Q: What is the target, and where does the binder sit?

A: It is a YdhG-like domain-containing protein from the Terrabacteria group, possibly just one domain of it. The site combines strands with their neighboring loops.

Q: Here is the target sequence: MEKYNSFEEYIKPQSQRGREMLIELRSLILEAAPNVIESMGYGSPAFDLIPNAKLNDKIMLGGFKNHVSFYPHKDTIKVFKEELIPYKVLESTIQFSYKKDIPKDLVKRMVIHRFNKVNQK

And here is the starting design, a 63-residue helical minibinder: QKDPKEKKEFVDFIAKSLEKGTMSASIALLYAHNMGKKYLTKKELKKLLKILEELAEKEALNN

How do they meet?

A: The binder's second helix lies across target Tyr42, Ser44, Phe64 and Tyr71, while its third runs beside the target loop from Lys88 to Thr93. All structures and binding changes here are a computer model's predictions, not observations. Each step makes one swap in the incumbent, the best design so far.

Q: Binder Leu30 rests against target Ser44, Phe64 and Tyr71. True or false: swapping Leu30 to Phe loosens binding.

A: True, predicted binding is far weaker. The model cannot place this variant reliably, so its contacts are unknown. A rigid ring may be too big for the space.

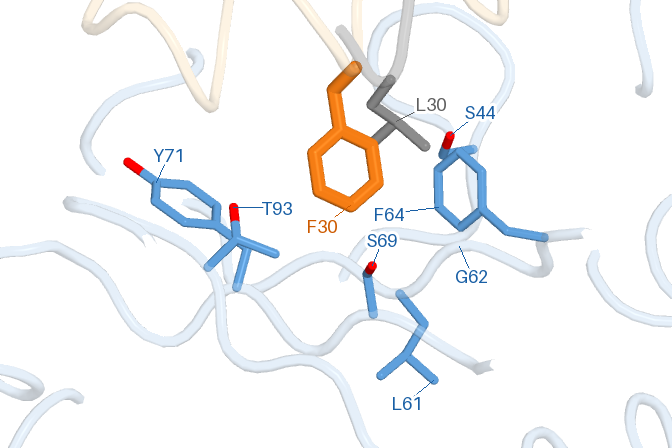
Leu30 to Phe near target Ser44, Phe64 and Tyr71, with the old side chain gray, the new one orange and target residues blue. Each close-up shows one of several predicted models, with close polar atoms joined by dashes; some don't hold up in repeat predictions, and the text doesn't count them.

Q: Binder Asn34 hydrogen-bonds to target Ser44 and the backbone of Tyr42 and Gly43, while its own backbone bonds to Lys3. Is it correct that Asn34 to Tyr outperforms the incumbent?

A: No, it is predicted to underperform badly, and no dependable complex emerges. A small amide can bond close to the target backbone, where a long aromatic probably cannot fit.

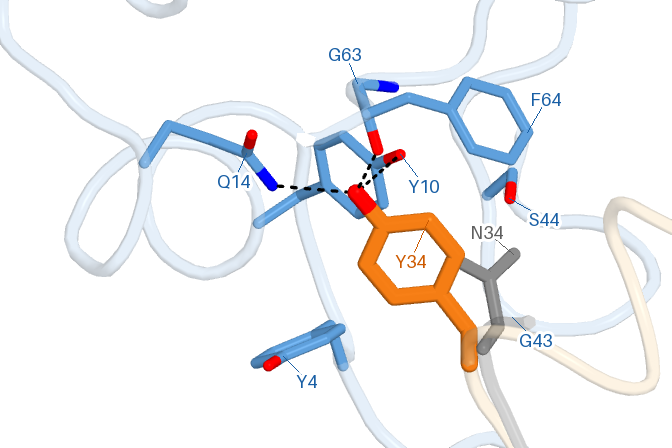
Asn34 to Tyr, with target Tyr10, Gly43 and Ser44.

Q: Binder Ser26 hydrogen-bonds to the backbone of target Glu91 and Ser92 and touches Thr93. What's the verdict on Ser26 to Ile?

A: Very unfavorable in the prediction, with the binder's placement left uncertain. Ile removes the hydroxyl and adds branched bulk, and either could upset the fit against this loop.

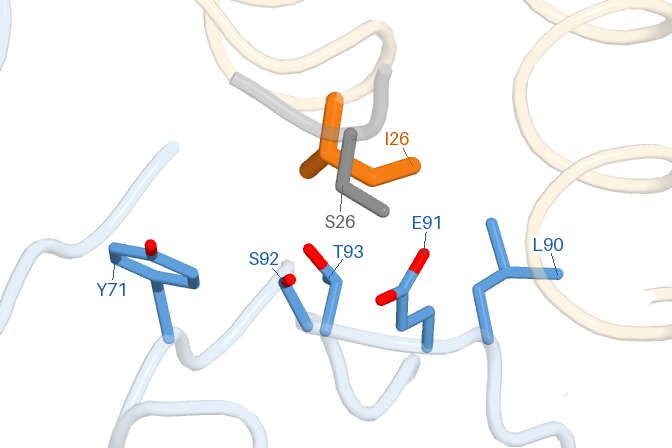
Ser26 to Ile, with target Glu91, Ser92 and Thr93.

Q: Suppose binder Leu30, beside target Phe64 and Tyr71, goes to Glu. Which way would binding move?

A: Sharply downward, most likely, and no trustworthy arrangement appears. Burying a charge against aromatic rings is costly. Together with the Phe result, this suggests the spot needs both Leu's greasiness and its shape.

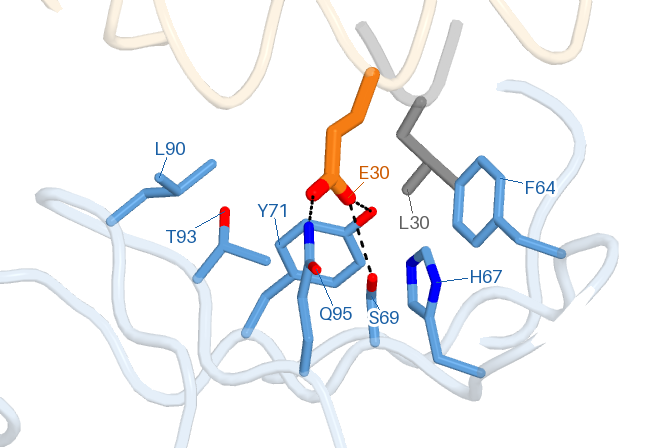
Leu30 to Glu, with target Phe64, Tyr71 and Thr93.

Q: Binder Ala56 touches target Leu90 and shares a backbone hydrogen bond with Glu91. Would Ala56 to Glu hurt?

A: No real effect is predicted, so the incumbent stays. Glu still touches Leu90, but the backbone bond goes, as do binder Asn63's contacts with target Lys78 and Glu91. Those seem dispensable, and the flexible side chain may turn its charge toward water.

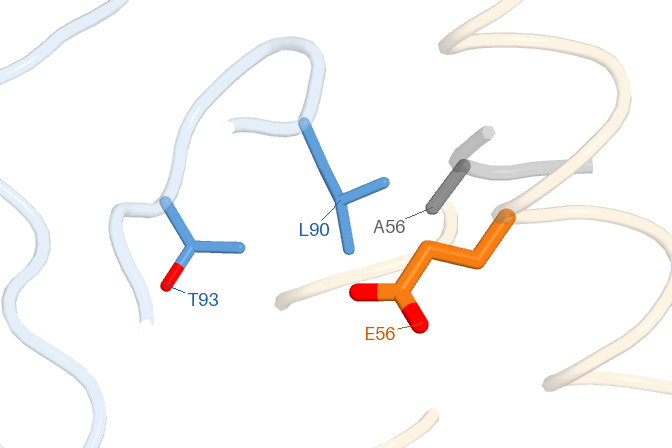
Ala56 to Glu, with target Leu90 and Thr93.

Q: Take the same Ala56, next to target Leu90 and Glu91. True or false: Ala56 to Leu binds less tightly than the incumbent.

A: True, as modelled. Leu touches both residues but loses the backbone bond. Target Ser92 trades its hydrogen bond with binder Ser24 for one with Ser26, while binder Glu59 slips off Glu91 and Asn63 off Lys78. Branched bulk may shift the helix against the loop.

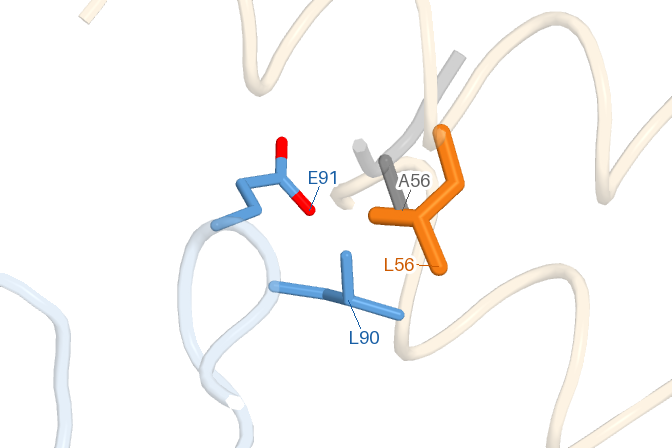
Ala56 to Leu, with target Leu90 and Glu91.

Q: Binder His33 leans on target Phe64 and hydrogen-bonds to the Gly63 backbone. Does His33 to Tyr outperform the incumbent?

A: No, predicted performance is on par, and His stays. Tyr keeps Phe64 and bonds to the Lys65 backbone instead, though binder Ala56 leaves Leu90 and Asn63 loses its contacts. Either polar ring apparently serves here.

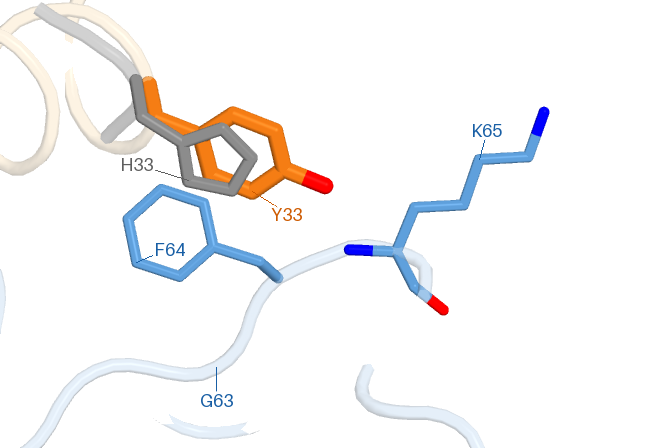
His33 to Tyr, with target Gly63, Phe64 and Lys65.

Q: Binder Glu53 only grazes target Lys88. What's the verdict on Glu53 to Gly?

A: Unfavorable, with weaker predicted binding. Gly makes no lasting contact, and binder Asn63 again lets go. Gly may loosen the third helix, and it also removes a negative charge near Lys88.

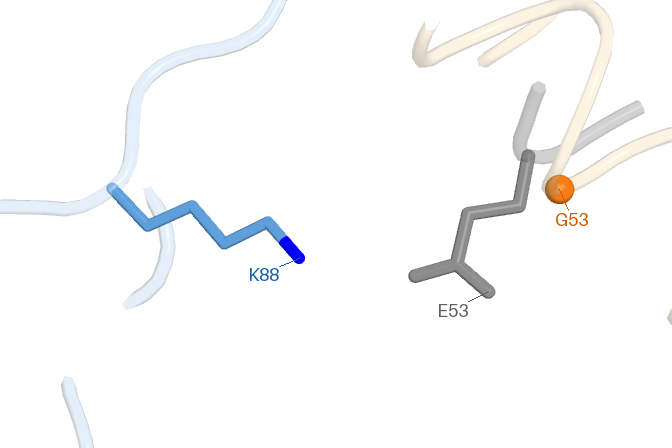
Glu53 to Gly, with target Lys88.

Q: Binder Tyr31 lies against target Tyr42. If the incumbent acquires Tyr31 to Phe, where does binding go?

A: Downward, the model says. Phe still meets Tyr42, and only binder Asn63's bond to the Glu91 backbone disappears. That bond also vanishes in neutral swaps, so the contacts don't explain the drop.

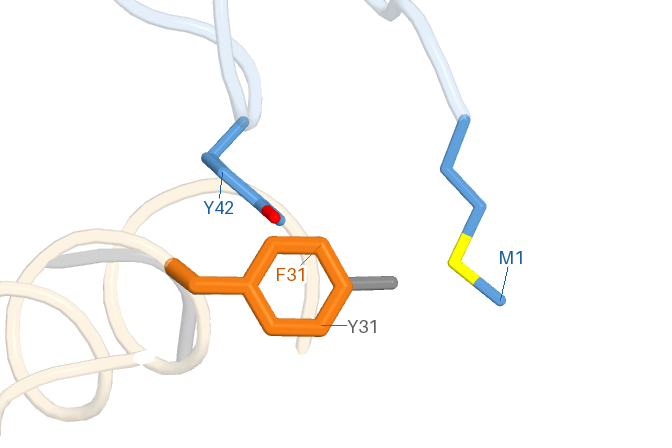
Tyr31 to Phe, with target Met1 and Tyr42.

Q: Would changing binder Ala56, beside target Leu90 and Glu91, to Phe hurt?

A: Yes, it's predicted to hurt a great deal, and the model settles on no convincing complex. With Glu tolerated, Leu worse and Phe far worse, the trouble seems to be wide, greasy side chains more than length.

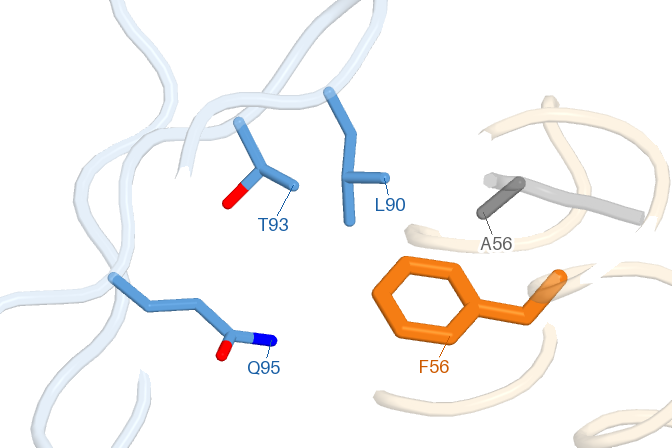
Ala56 to Phe, with target Leu90, Thr93 and Gln95.

Q: Back to binder Tyr31, on target Tyr42. True or false: Tyr31 to Trp weakens binding.

A: True, in the prediction. Trp keeps the Tyr42 contact, while binder Asn63 leaves Lys78. Since both smaller and larger rings fare worse, Tyr's shape or hydroxyl may matter, though the contacts don't show how.

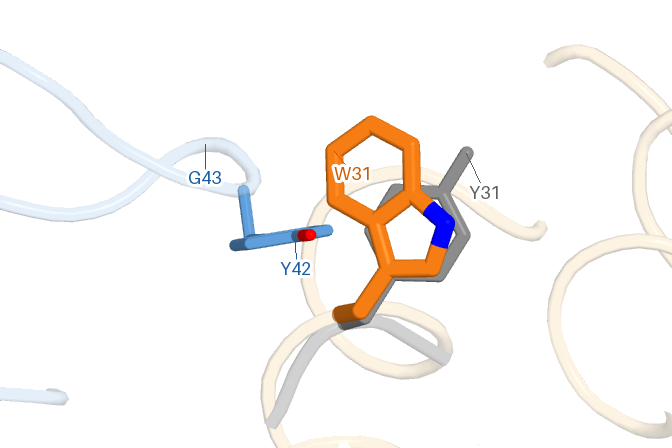
Tyr31 to Trp, with target Tyr42 and Gly43.

Q: Binder Ser26 bonds to the backbone at target Glu91 and Ser92. Is it correct that Ser26 to Tyr beats the incumbent?

A: No, it is expected to fall far short, with no reliable docking. Tyr has a hydroxyl too, but presumably holds it much too far out to replace Ser's.

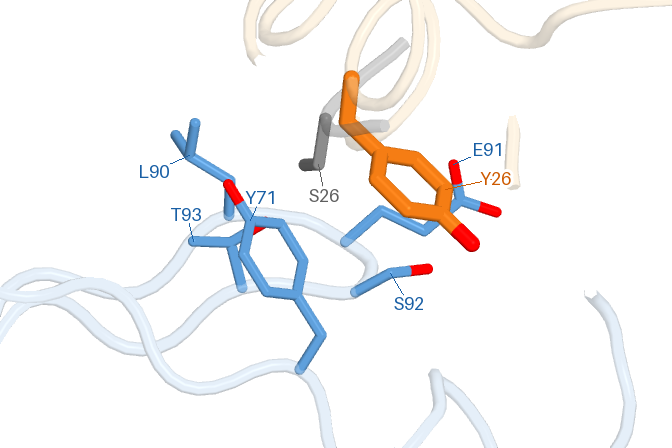
Ser26 to Tyr, with target Tyr71, Glu91 and Ser92.

Q: And the verdict on Ser26 to Met, against that same target loop?

A: Strongly unfavorable as computed, and the placement is again unresolved. Branched, aromatic and flexible replacements all fare badly, which suggests a tight spot suited to a small hydrogen-bonding residue.

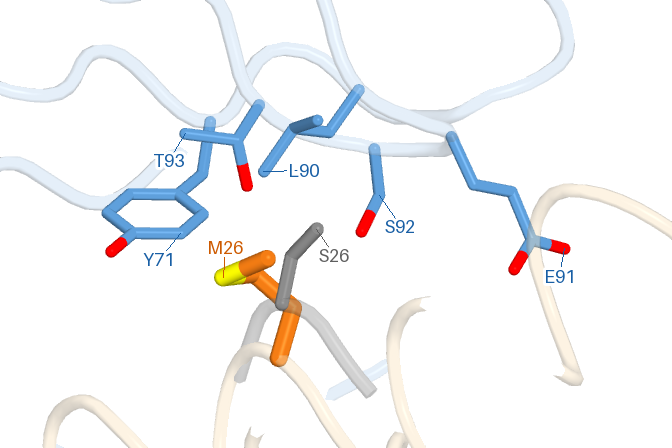
Ser26 to Met, with target Glu91, Ser92 and Thr93.

Q: Binder Met23, in a loop, touches target Tyr42. Which way would Met23 to Trp move binding?

A: Downward, most likely. Trp reaches both Tyr42 and Leu55, but binder Phe13 and Ile27 lose Tyr42, and Ser26 shifts from Thr93 to Leu90. The large ring may displace its neighbors without making up for them.

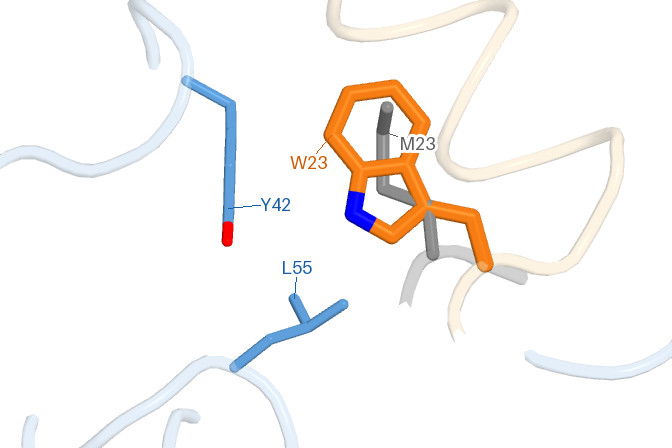
Met23 to Trp, with target Tyr42 and Leu55.

Q: Binder Ile27 nestles among target Tyr42, Leu55 and Tyr71. Would Ile27 to Val hurt?

A: Yes, it's predicted to. Val keeps Leu55 and Tyr71 and touches Met60, but no longer reaches Tyr42. One carbon shorter, it probably fills this hydrophobic hollow less well.

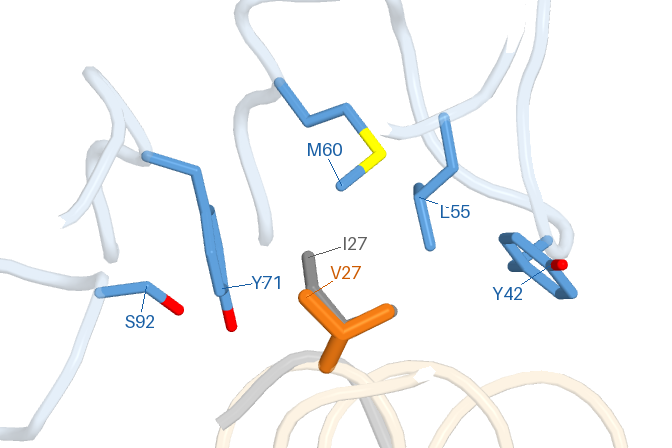
Ile27 to Val, with target Tyr42, Leu55, Met60 and Tyr71.

Q: Binder Phe13, on the first helix, meets target Tyr42. True or false: Phe13 to Trp binds less tightly than the incumbent.

A: False; it is predicted to bind more tightly and becomes the incumbent. Trp keeps Tyr42, while binder Met23 and Ile27 give it up. Ile27 gains Met60 and Ser92, and Ser26 moves from Thr93 to Leu90. The broader ring may cover Tyr42 better and let the second helix settle.

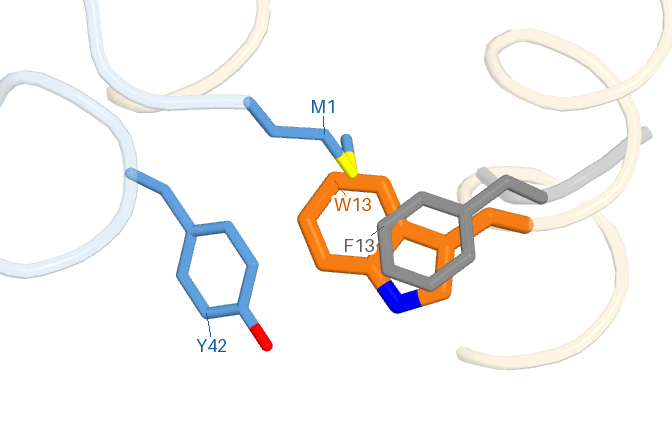
Phe13 to Trp, with target Met1 and Tyr42.

Q: Binder Tyr39 only brushes target Met1. Does Tyr39 to Leu outperform the new incumbent, which carries Trp13?

A: No, its predicted binding is far weaker. Leu also just skims Met1, and binder Tyr31 loses a contact with target Ser44. That hardly explains so large a drop; Tyr39 may help hold the binder's own helices in place.

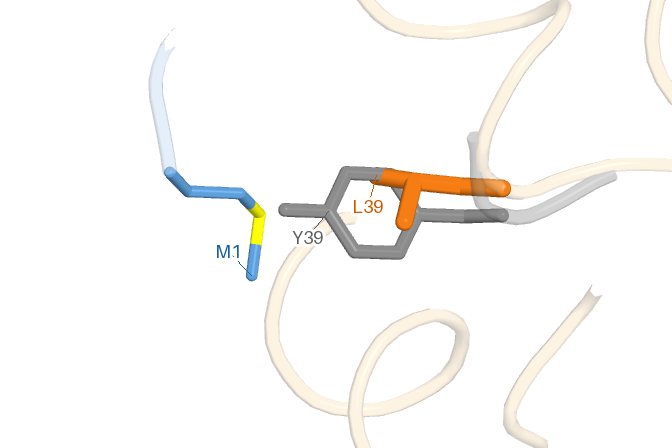
Tyr39 to Leu, with target Met1.

Q: Binder Ser24, just before the second helix, touches target Glu91 and hydrogen-bonds to Ser92. What's the verdict on Ser24 to Asp?

A: Favorable, with stronger predicted binding, so Asp24 joins Trp13 in the incumbent. Both contacts persist, and binder Ser26 gains a backbone hydrogen bond to target Tyr71. Asp sits near the like charge of Glu91, but it caps helix starts well, and steadying that turn may outweigh the repulsion.

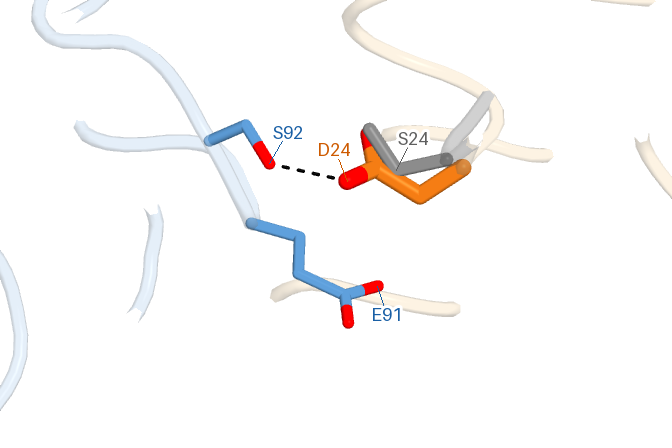
Ser24 to Asp, with target Glu91 and Ser92.

Q: Binder Asp24 now bonds to target Ser92 and lies against Glu91. Where would Asp24 to Asn take binding?

A: Steeply downward, the model predicts. Asn keeps both contacts and removes the repulsion, and binder Tyr31 even gains target Leu55, so the contacts don't account for it. The negative charge may stabilize the helix start in a way the similarly shaped amide cannot.

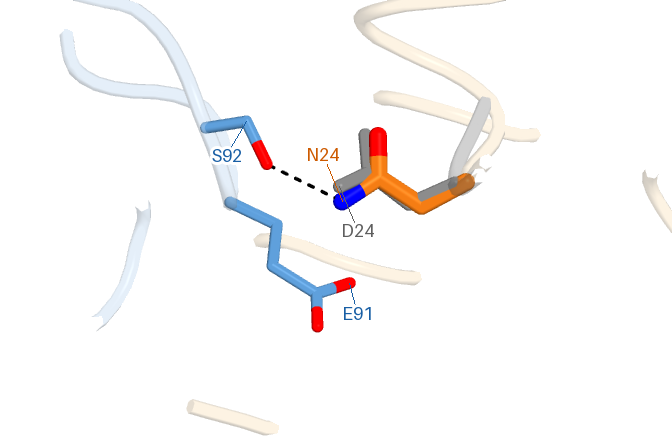
Asp24 to Asn, with target Glu91 and Ser92.

Q: Which design comes out best overall?

A: The one carrying Phe13 to Trp and Ser24 to Asp. It is predicted to bind far better than the start, with a confidently modelled interface.

Its sequence is: QKDPKEKKEFVDWIAKSLEKGTMDASIALLYAHNMGKKYLTKKELKKLLKILEELAEKEALNN

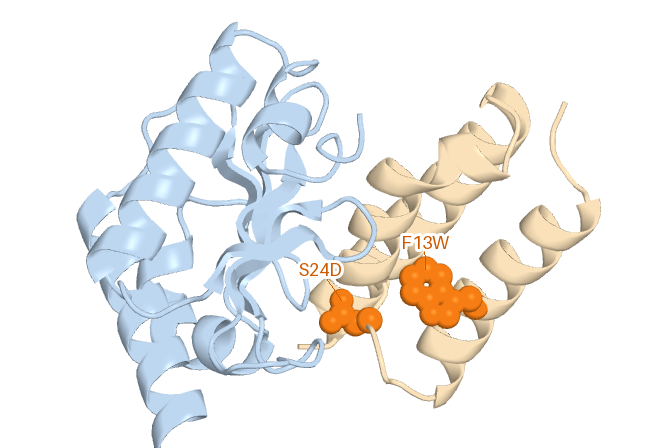
The whole final complex, with the target pale blue, the binder pale orange and the changed side chains, Trp13 and Asp24, as orange spheres.

Q: So what does this target want from a binder?

A: The predictions favor a closely fitted second helix. Binder Ile27 and Leu30 supply aliphatic side chains for the patch formed by target Leu55, Met60, Phe64 and Tyr71. Small polar residues flank them: Ser26 bonds to the backbone of target Ser92, and Asn34 to target Tyr10 and Ser44. Target Tyr42 is best met by Trp at binder position 13 and Tyr at 31, while His or Tyr at 33 suits target Phe64. At binder position 24 they favor Asp, despite the nearby target Glu91.

They argue against enlarging binder positions 23, 26 or 34, putting Phe or Glu at 30, shortening Ile27, neutralizing Asp24 or placing greasy bulk at 56. They also favor keeping binder Tyr39 and Glu53, which have little contact with the target but may support the helices that engage it.